# A nanobody against a bacterial peptidase A2 domain-containing protein

Target sequence: MPITDFPFLCLRKNDVERPWLPVRITNPHTRKHIDTYGLIDTGADDCTMPAFLTEQLGHKLENGTAKPVHTAGGLTTAYSHTTTIEIFDIKQNKVIYSIPDKSIDFSEGLNIVLLGVRSFLDNFTLKINYPKRCFSIKNS

Starting nanobody, numbered sequentially along the chain: DVQLQESGGGLVQAGGSLRLSCAASGSTFPILYMGWWRQAPGKEREFVARIYRGGDTDLADSVKGRFTISIDSAENTLALQMNRLKPEDTAVYYCFAKAGGDYWGQGTQVTVSS

The two are predicted to dock like this:
Amino acid sequence: MPITDFPFLCLRKNDVERPWLPVRITNPHTRKHIDTYGLIDTGADDCTMPAFLTEQLGHKLENGTAKPVHTAGGLTTAYSHTTTIEIFDIKQNKVIYSIPDKSIDFSEGLNIVLLGVRSFLDNFTLKINYPKRCFSIKNS
Amino acid sequence: DVQLQESGGGLVQAGGSLRLSCAASGSTFPILYMGWWRQAPGKEREFVARIYRGGDTDLADSVKGRFTISIDSAENTLALQMNRLKPEDTAVYYCFAKAGGDYWGQGTQVTVSS
Repeated sequence: MPITDFPFLCLRKNDVERPWLPVRITNPHTRKHIDTYGLIDTGADDCTMPAFLTEQLGHKLENGTAKPVHTAGGLTTAYSHTTTIEIFDIKQNKVIYSIPDKSIDFSEGLNIVLLGVRSFLDNFTLKINYPKRCFSIKNS
Repeated sequence: DVQLQESGGGLVQAGGSLRLSCAASGSTFPILYMGWWRQAPGKEREFVARIYRGGDTDLADSVKGRFTISIDSAENTLALQMNRLKPEDTAVYYCFAKAGGDYWGQGTQVTVSS
């Protein structure tokens, strides 16, 4: 069971507490990684990440497969790259679940990691307890 | 690129107190946790204390009851209050942050004389 009753966090100024999950994001070609938070987003079809992560990961942003993305600010471009998403246990300082080699979108219009259905949530049973401000992620 | 700057080290008599500070800057990634490790000459670097996003803390058994770790999350400034210092607390104290990657400060010397 990767995560049980993990508390919501307030990570952004003037924002509310949200279900932020500790994750390791790895470029499998370079083996470089980033340990950060991703937002659990049941309303997102796919996982999407900020384009600036590609610098530390060693993806060359524009070498990925380009696709148009509609935002509130208009049309922009996202780039897909093969990327590994792992659940990171902060207290044990280690990866506790790995989802390797998924096509992940990188967008310049985004400043947070979004953990959507395809490539992430569809591997799990997700329980969100809003009164207690916590969430759980369980695999089968 | 997280930049960590420690301050507050120095010489103190046994039984005294010191407060270490660590200012963090430069990172675009959220800080998952910050902490303090220490290294005495000829010994391996050892864990002292850490504080997680959300306020939970861990302290090494050798410092529980004597040291307190805190963070000003708005300023990303970490503090270690060290009370009832002992000669065995003598070491270089390193600030650490996990924020995208792992980052270490350059260290500050704490010397406790008997």

All structures and binding changes described here were computational predictions, not experimental observations.

## The CDR loops against the target's helix and strands

The first candidate, carrying F to M at position 29, was predicted to match the starting design, our initial incumbent. In CDR1, F29 had packed against the target's I34 and helical residues F52, L53 and Q56. Methionine kept F52 and L53 and picked up T36, so a flexible hydrophobe seemed an adequate substitute. The incumbent stayed.

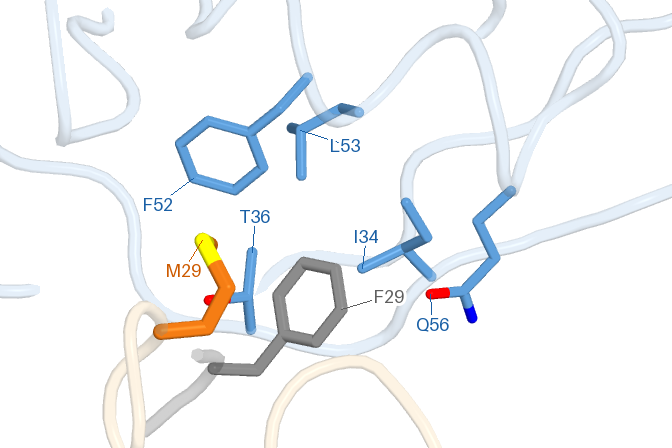
F to M at position 29 near target I34, F52, L53 and Q56, with the old side chain gray, the new one orange and target residues blue. These views use one predicted model apiece and draw its polar contacts as dashes; the text counts only contacts that most of the models share.

With Y to Q at position 52 and G to Y at position 100 in place, modelled engagement was far worse than the incumbent's. The binder's Y52 had rested on target I90 and K91, while G100 had hydrogen-bonded to target D35, backbone to backbone. No reliable pose emerged, and either lost packing or added bulk could have been responsible.

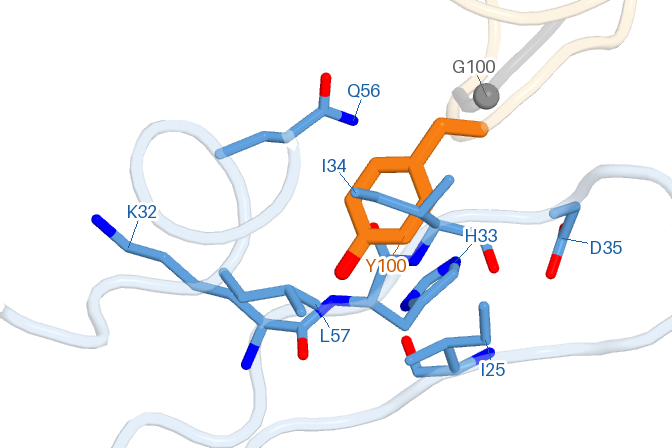
G to Y at position 100, overlaid on the incumbent's pose near target I34, D35 and Q56.

Following K to L at position 98, the binder was expected to bind far less tightly. This CDR3 lysine had formed a salt bridge with target D35 and packed on F88, despite the nearby positive charge of R24. Leucine could not pair with an aspartate, which may explain why no convincing complex was found.

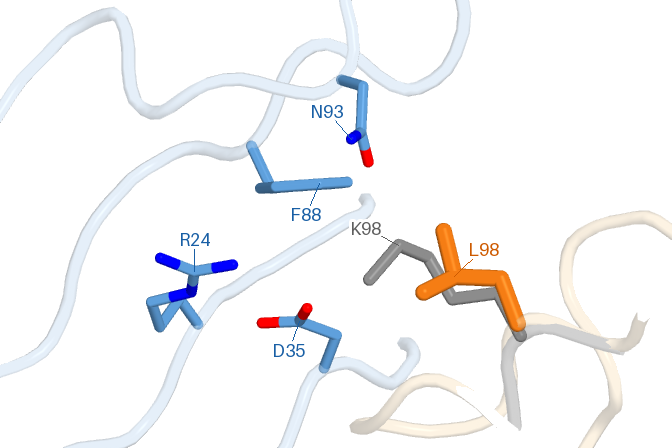
K to L at position 98, overlaid on the incumbent's pose near target R24, D35 and F88.

The candidate combining F to V at position 29 with R to F at position 53 was predicted to underperform the incumbent. The short valine only grazed the target's helix. In CDR2, R53 had lain against target loop residues L9 and L11, whereas phenylalanine met C10 and L11. Neither mutation's share could be separated.

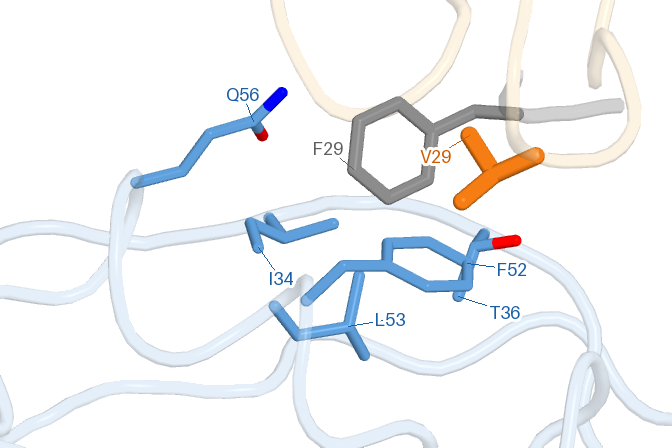
F to V at position 29 near target T36, F52 and L53.

With Y to M at position 103, the modelled binder engaged the target about as well as the incumbent. Tyrosine had only brushed target Q56, and methionine made no lasting contact, suggesting a peripheral position. The mutation was not kept.

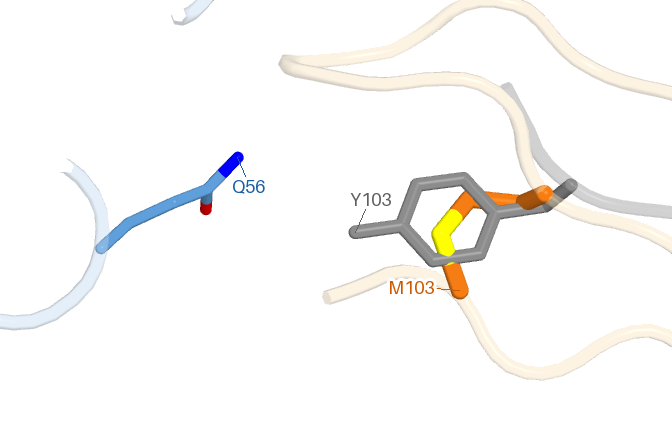
Y to M at position 103 near target Q56.

After F to Y at position 29, predicted binding was tighter. The ring retained its packing on target I34, F52, L53 and Q56, and tyrosine added a hydrogen bond to Q56. A hydroxyl apparently suited the polar edge of this greasy patch. This candidate became the incumbent.

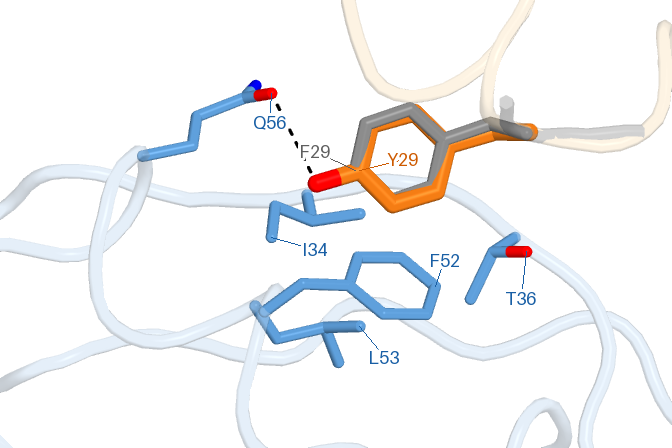
F to Y at position 29 near target I34, F52, L53 and Q56.

## CDR2, CDR1 and the target's loops

A candidate bearing Y to F at position 52 and D to G at position 56 matched the incumbent in predicted binding. Phenylalanine packed on target I90 and K91 as tyrosine had. Glycine gave up the salt bridge from the binder's D56 to K91, but the binder's R50 gained a hydrogen bond to the K91 backbone, perhaps compensating. Neither mutation was retained.

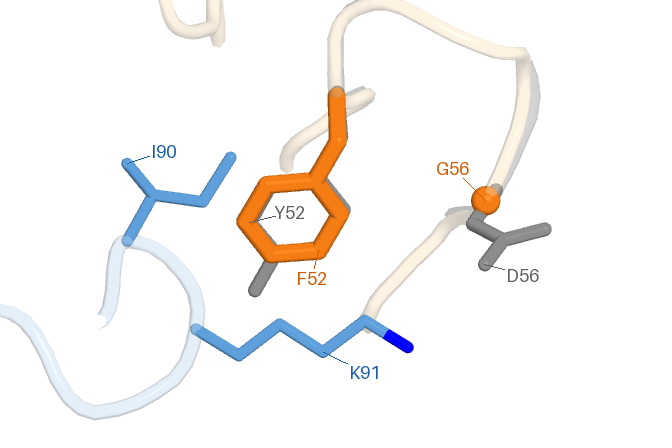
Y to F at position 52 and D to G at position 56 near target I90 and K91.

With P to S at position 30 and R to P at position 53, computed engagement was worse. The binder's P30 had packed on target L11 and Y37, but serine scarcely reached T36 and Y37. The new proline kept arginine's partners, L9 and L11, and added Y37. Meanwhile the binder's Y29 lost target I34 and L53, hinting that the pair had unsettled CDR1.

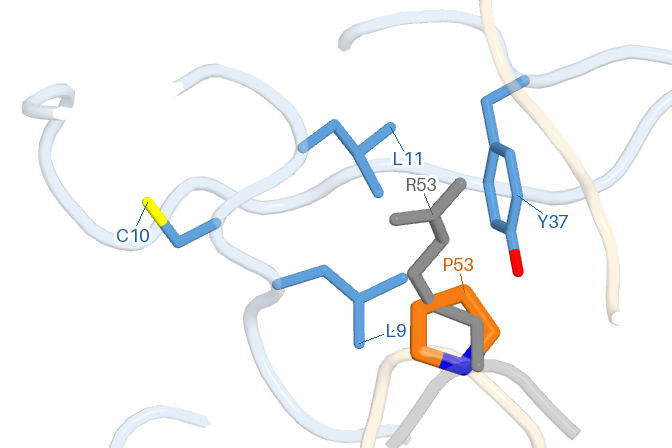
R to P at position 53 near target L9, L11 and Y37.

## CDR1 and CDR3 along the helix and central strand

Following Y to W at position 29, the binder was predicted to bind far less tightly. Tryptophan kept target F52 and L53 and reached T36, P50 and V113, but abandoned I34 and the Q56 hydrogen bond. The larger ring probably could not sit where tyrosine had.

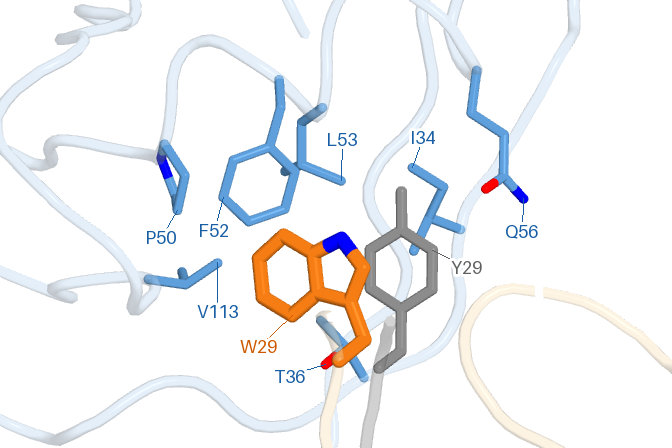
Y to W at position 29 near target T36, P50, F52, L53 and V113.

The candidate with L to N at position 32 fell far short of the incumbent in the predictions. Leucine had covered target strand residues D35, T36, Y37 and F88, along with loop residue I90. Asparagine yielded no dependable pose, plausibly because a small amide could not replace that nonpolar surface.

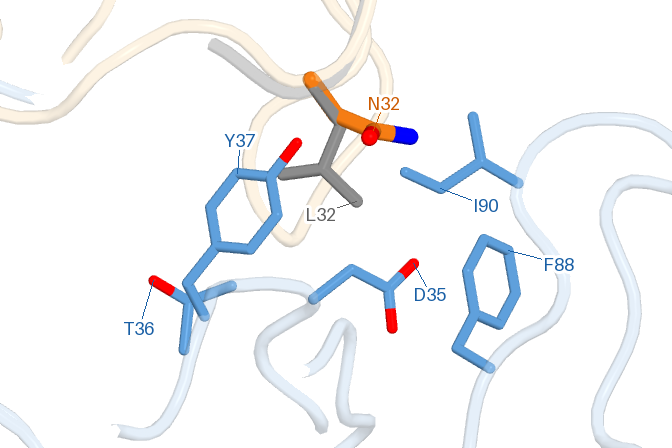
L to N at position 32, overlaid on the incumbent's pose near target T36, Y37, F88 and I90.

With G to S at position 100 in place, modelled engagement was worse. Serine preserved glycine's backbone hydrogen bond to target D35 and added one to Q56, while the binder's Y29 stopped packing on Q56. These contacts did not clearly explain the decline.

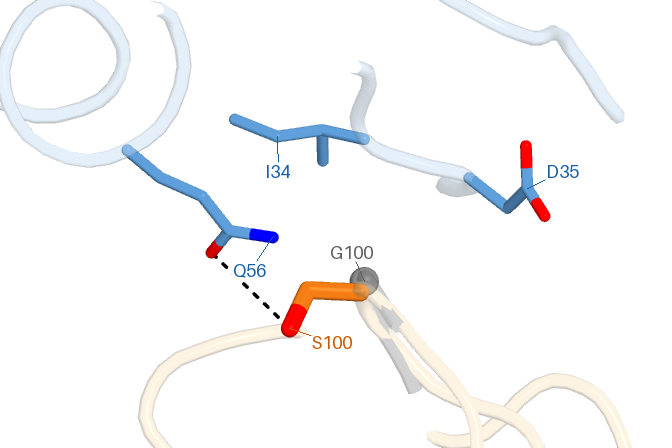
G to S at position 100 near target I34, D35 and Q56.

## The surface around target Y37

Following R to Y at position 53, binding was expected to weaken. Tyrosine kept arginine's packing on target L9 and L11 and gained a hydrogen bond to the C10 backbone, so the contacts offered no obvious reason.

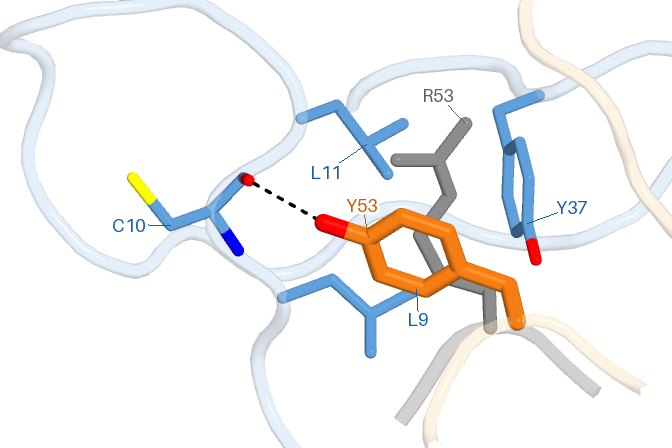
R to Y at position 53 near target L9, C10 and L11.

The candidate carrying L to H at position 32 was predicted to underperform the incumbent by a wide margin. Histidine reached target P22 and hydrogen-bonded to Y37 and the T36 backbone, but lost leucine's contact with F88. As with asparagine, polarity seemed a poor exchange for hydrophobic coverage.

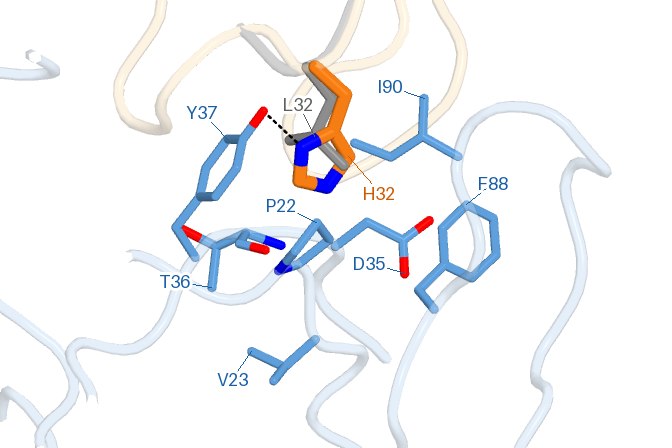
L to H at position 32 near target P22, T36, Y37 and F88.

With L to W at position 32 and R to N at position 53 together, computed engagement was better. Tryptophan kept all of leucine's partners, including target F88, added P22 and hydrogen-bonded to the T36 backbone. An indole could plausibly supply a donor without sacrificing nonpolar surface. Asparagine kept target L9, released L11 and hydrogen-bonded to Y37. The binder's K98 lost its D35 salt bridge and F88 packing, so these were apparently dispensable here. Both mutations entered the incumbent, and neither could be credited alone.

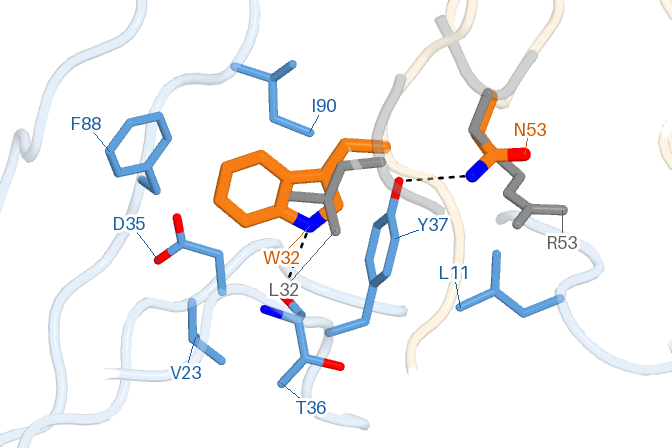
L to W at position 32 and R to N at position 53 near target T36, Y37, F88 and I90.

## The patch around target I34 and Q56

After Y to W at position 29 and Y to N at position 33, predicted binding was far weaker. The binder's Y29 had hydrogen-bonded to target Q56, and Y33 had packed on I90, but the candidate found no credible pose. Tryptophan at 29 had already fared badly alone, so this said little about position 33.

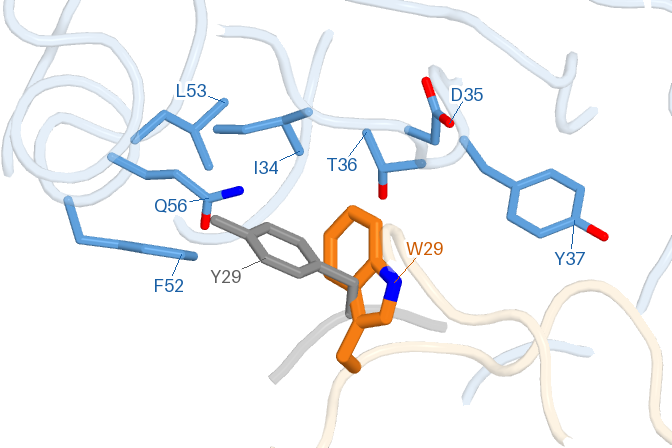
Y to W at position 29, overlaid on the incumbent's pose near target I34, F52, L53 and Q56.

The candidate carrying G to N at position 100 was predicted to outperform the incumbent by a large margin. Where glycine had offered only its backbone, asparagine packed on target I34 and hydrogen-bonded to both Q56 and the D35 backbone. The binder's Y29 lost its packing on Q56, and P30 its packing on L11. Serine had also reached Q56, albeit in an earlier background, so the advantage may have come from the amide's longer reach and the I34 contact. This became the incumbent.

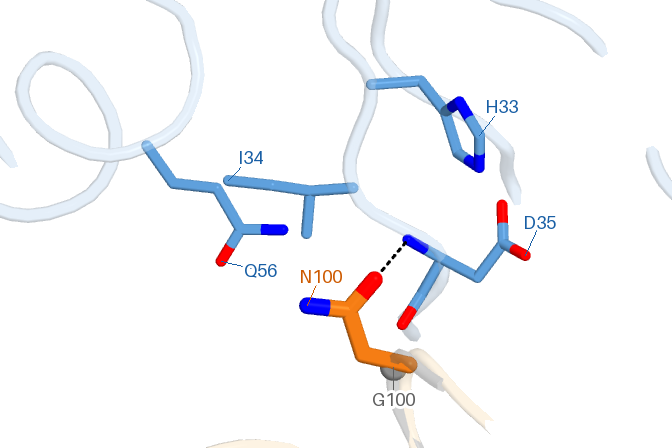
G to N at position 100 near target I34, D35 and Q56.

With Y to K at position 29 in place, modelled engagement was worse. Tyrosine had packed on target I34, F52 and L53 and bonded to Q56, whereas lysine held no stable contact. A charged, flexible chain presumably had little to gain on this mostly hydrophobic patch, and the incumbent stood.

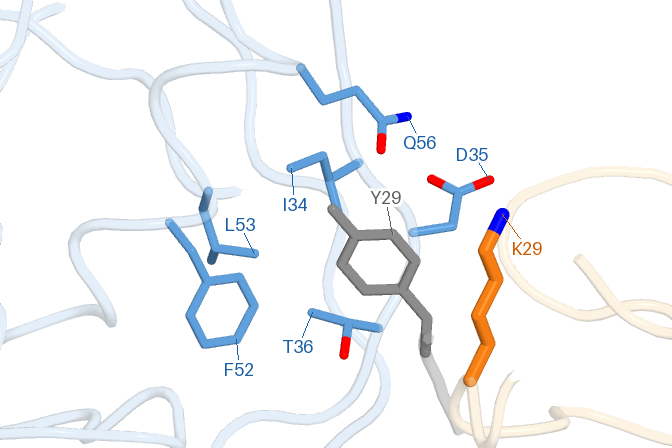
Y to K at position 29 near target I34, F52, L53 and Q56.

## What this target wanted from a binder

The best design carried F to Y at position 29, L to W at 32, R to N at 53 and G to N at 100. It was predicted to bind far better than the starting nanobody, with a confidently modelled interface.

Final sequence: DVQLQESGGGLVQAGGSLRLSCAASGSTYPIWYMGWWRQAPGKEREFVARIYNGGDTDLADSVKGRFTISIDSAENTLALQMNRLKPEDTAVYYCFAKANGDYWGQGTQVTVSS

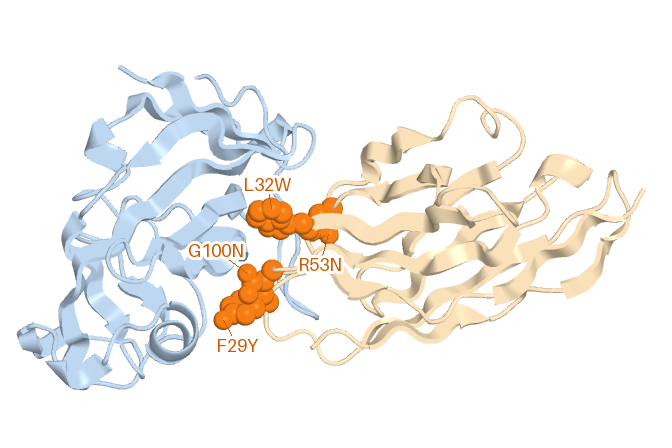
The final complex, with the target pale blue, the binder pale orange and side chains that differ from the start as orange spheres.

The predictions favored hydrophobic packing supported by well-placed hydrogen bonds. At binder position 29, tyrosine best suited target I34, F52, L53 and Q56, with phenylalanine and methionine serviceable. Position 32 needed broad nonpolar coverage from the target's D35 to Y37 strand across to F88 and I90, supplied by leucine or by tryptophan, which was tested only alongside asparagine at 53. At position 100, asparagine linked the target's strand to its helix and gave the clearest gain. Around these, the binder's P30 rested on target Y37, Y33 and Y52 covered I90, and D56 paired with K91, though that salt bridge appeared replaceable.

The predictions disfavored tryptophan or lysine at 29, asparagine or histidine at 32, tyrosine at 53, leucine at 98 and serine at 100. An added hydrogen bond was not enough by itself, since several candidates gained one and still fell behind in predicted binding.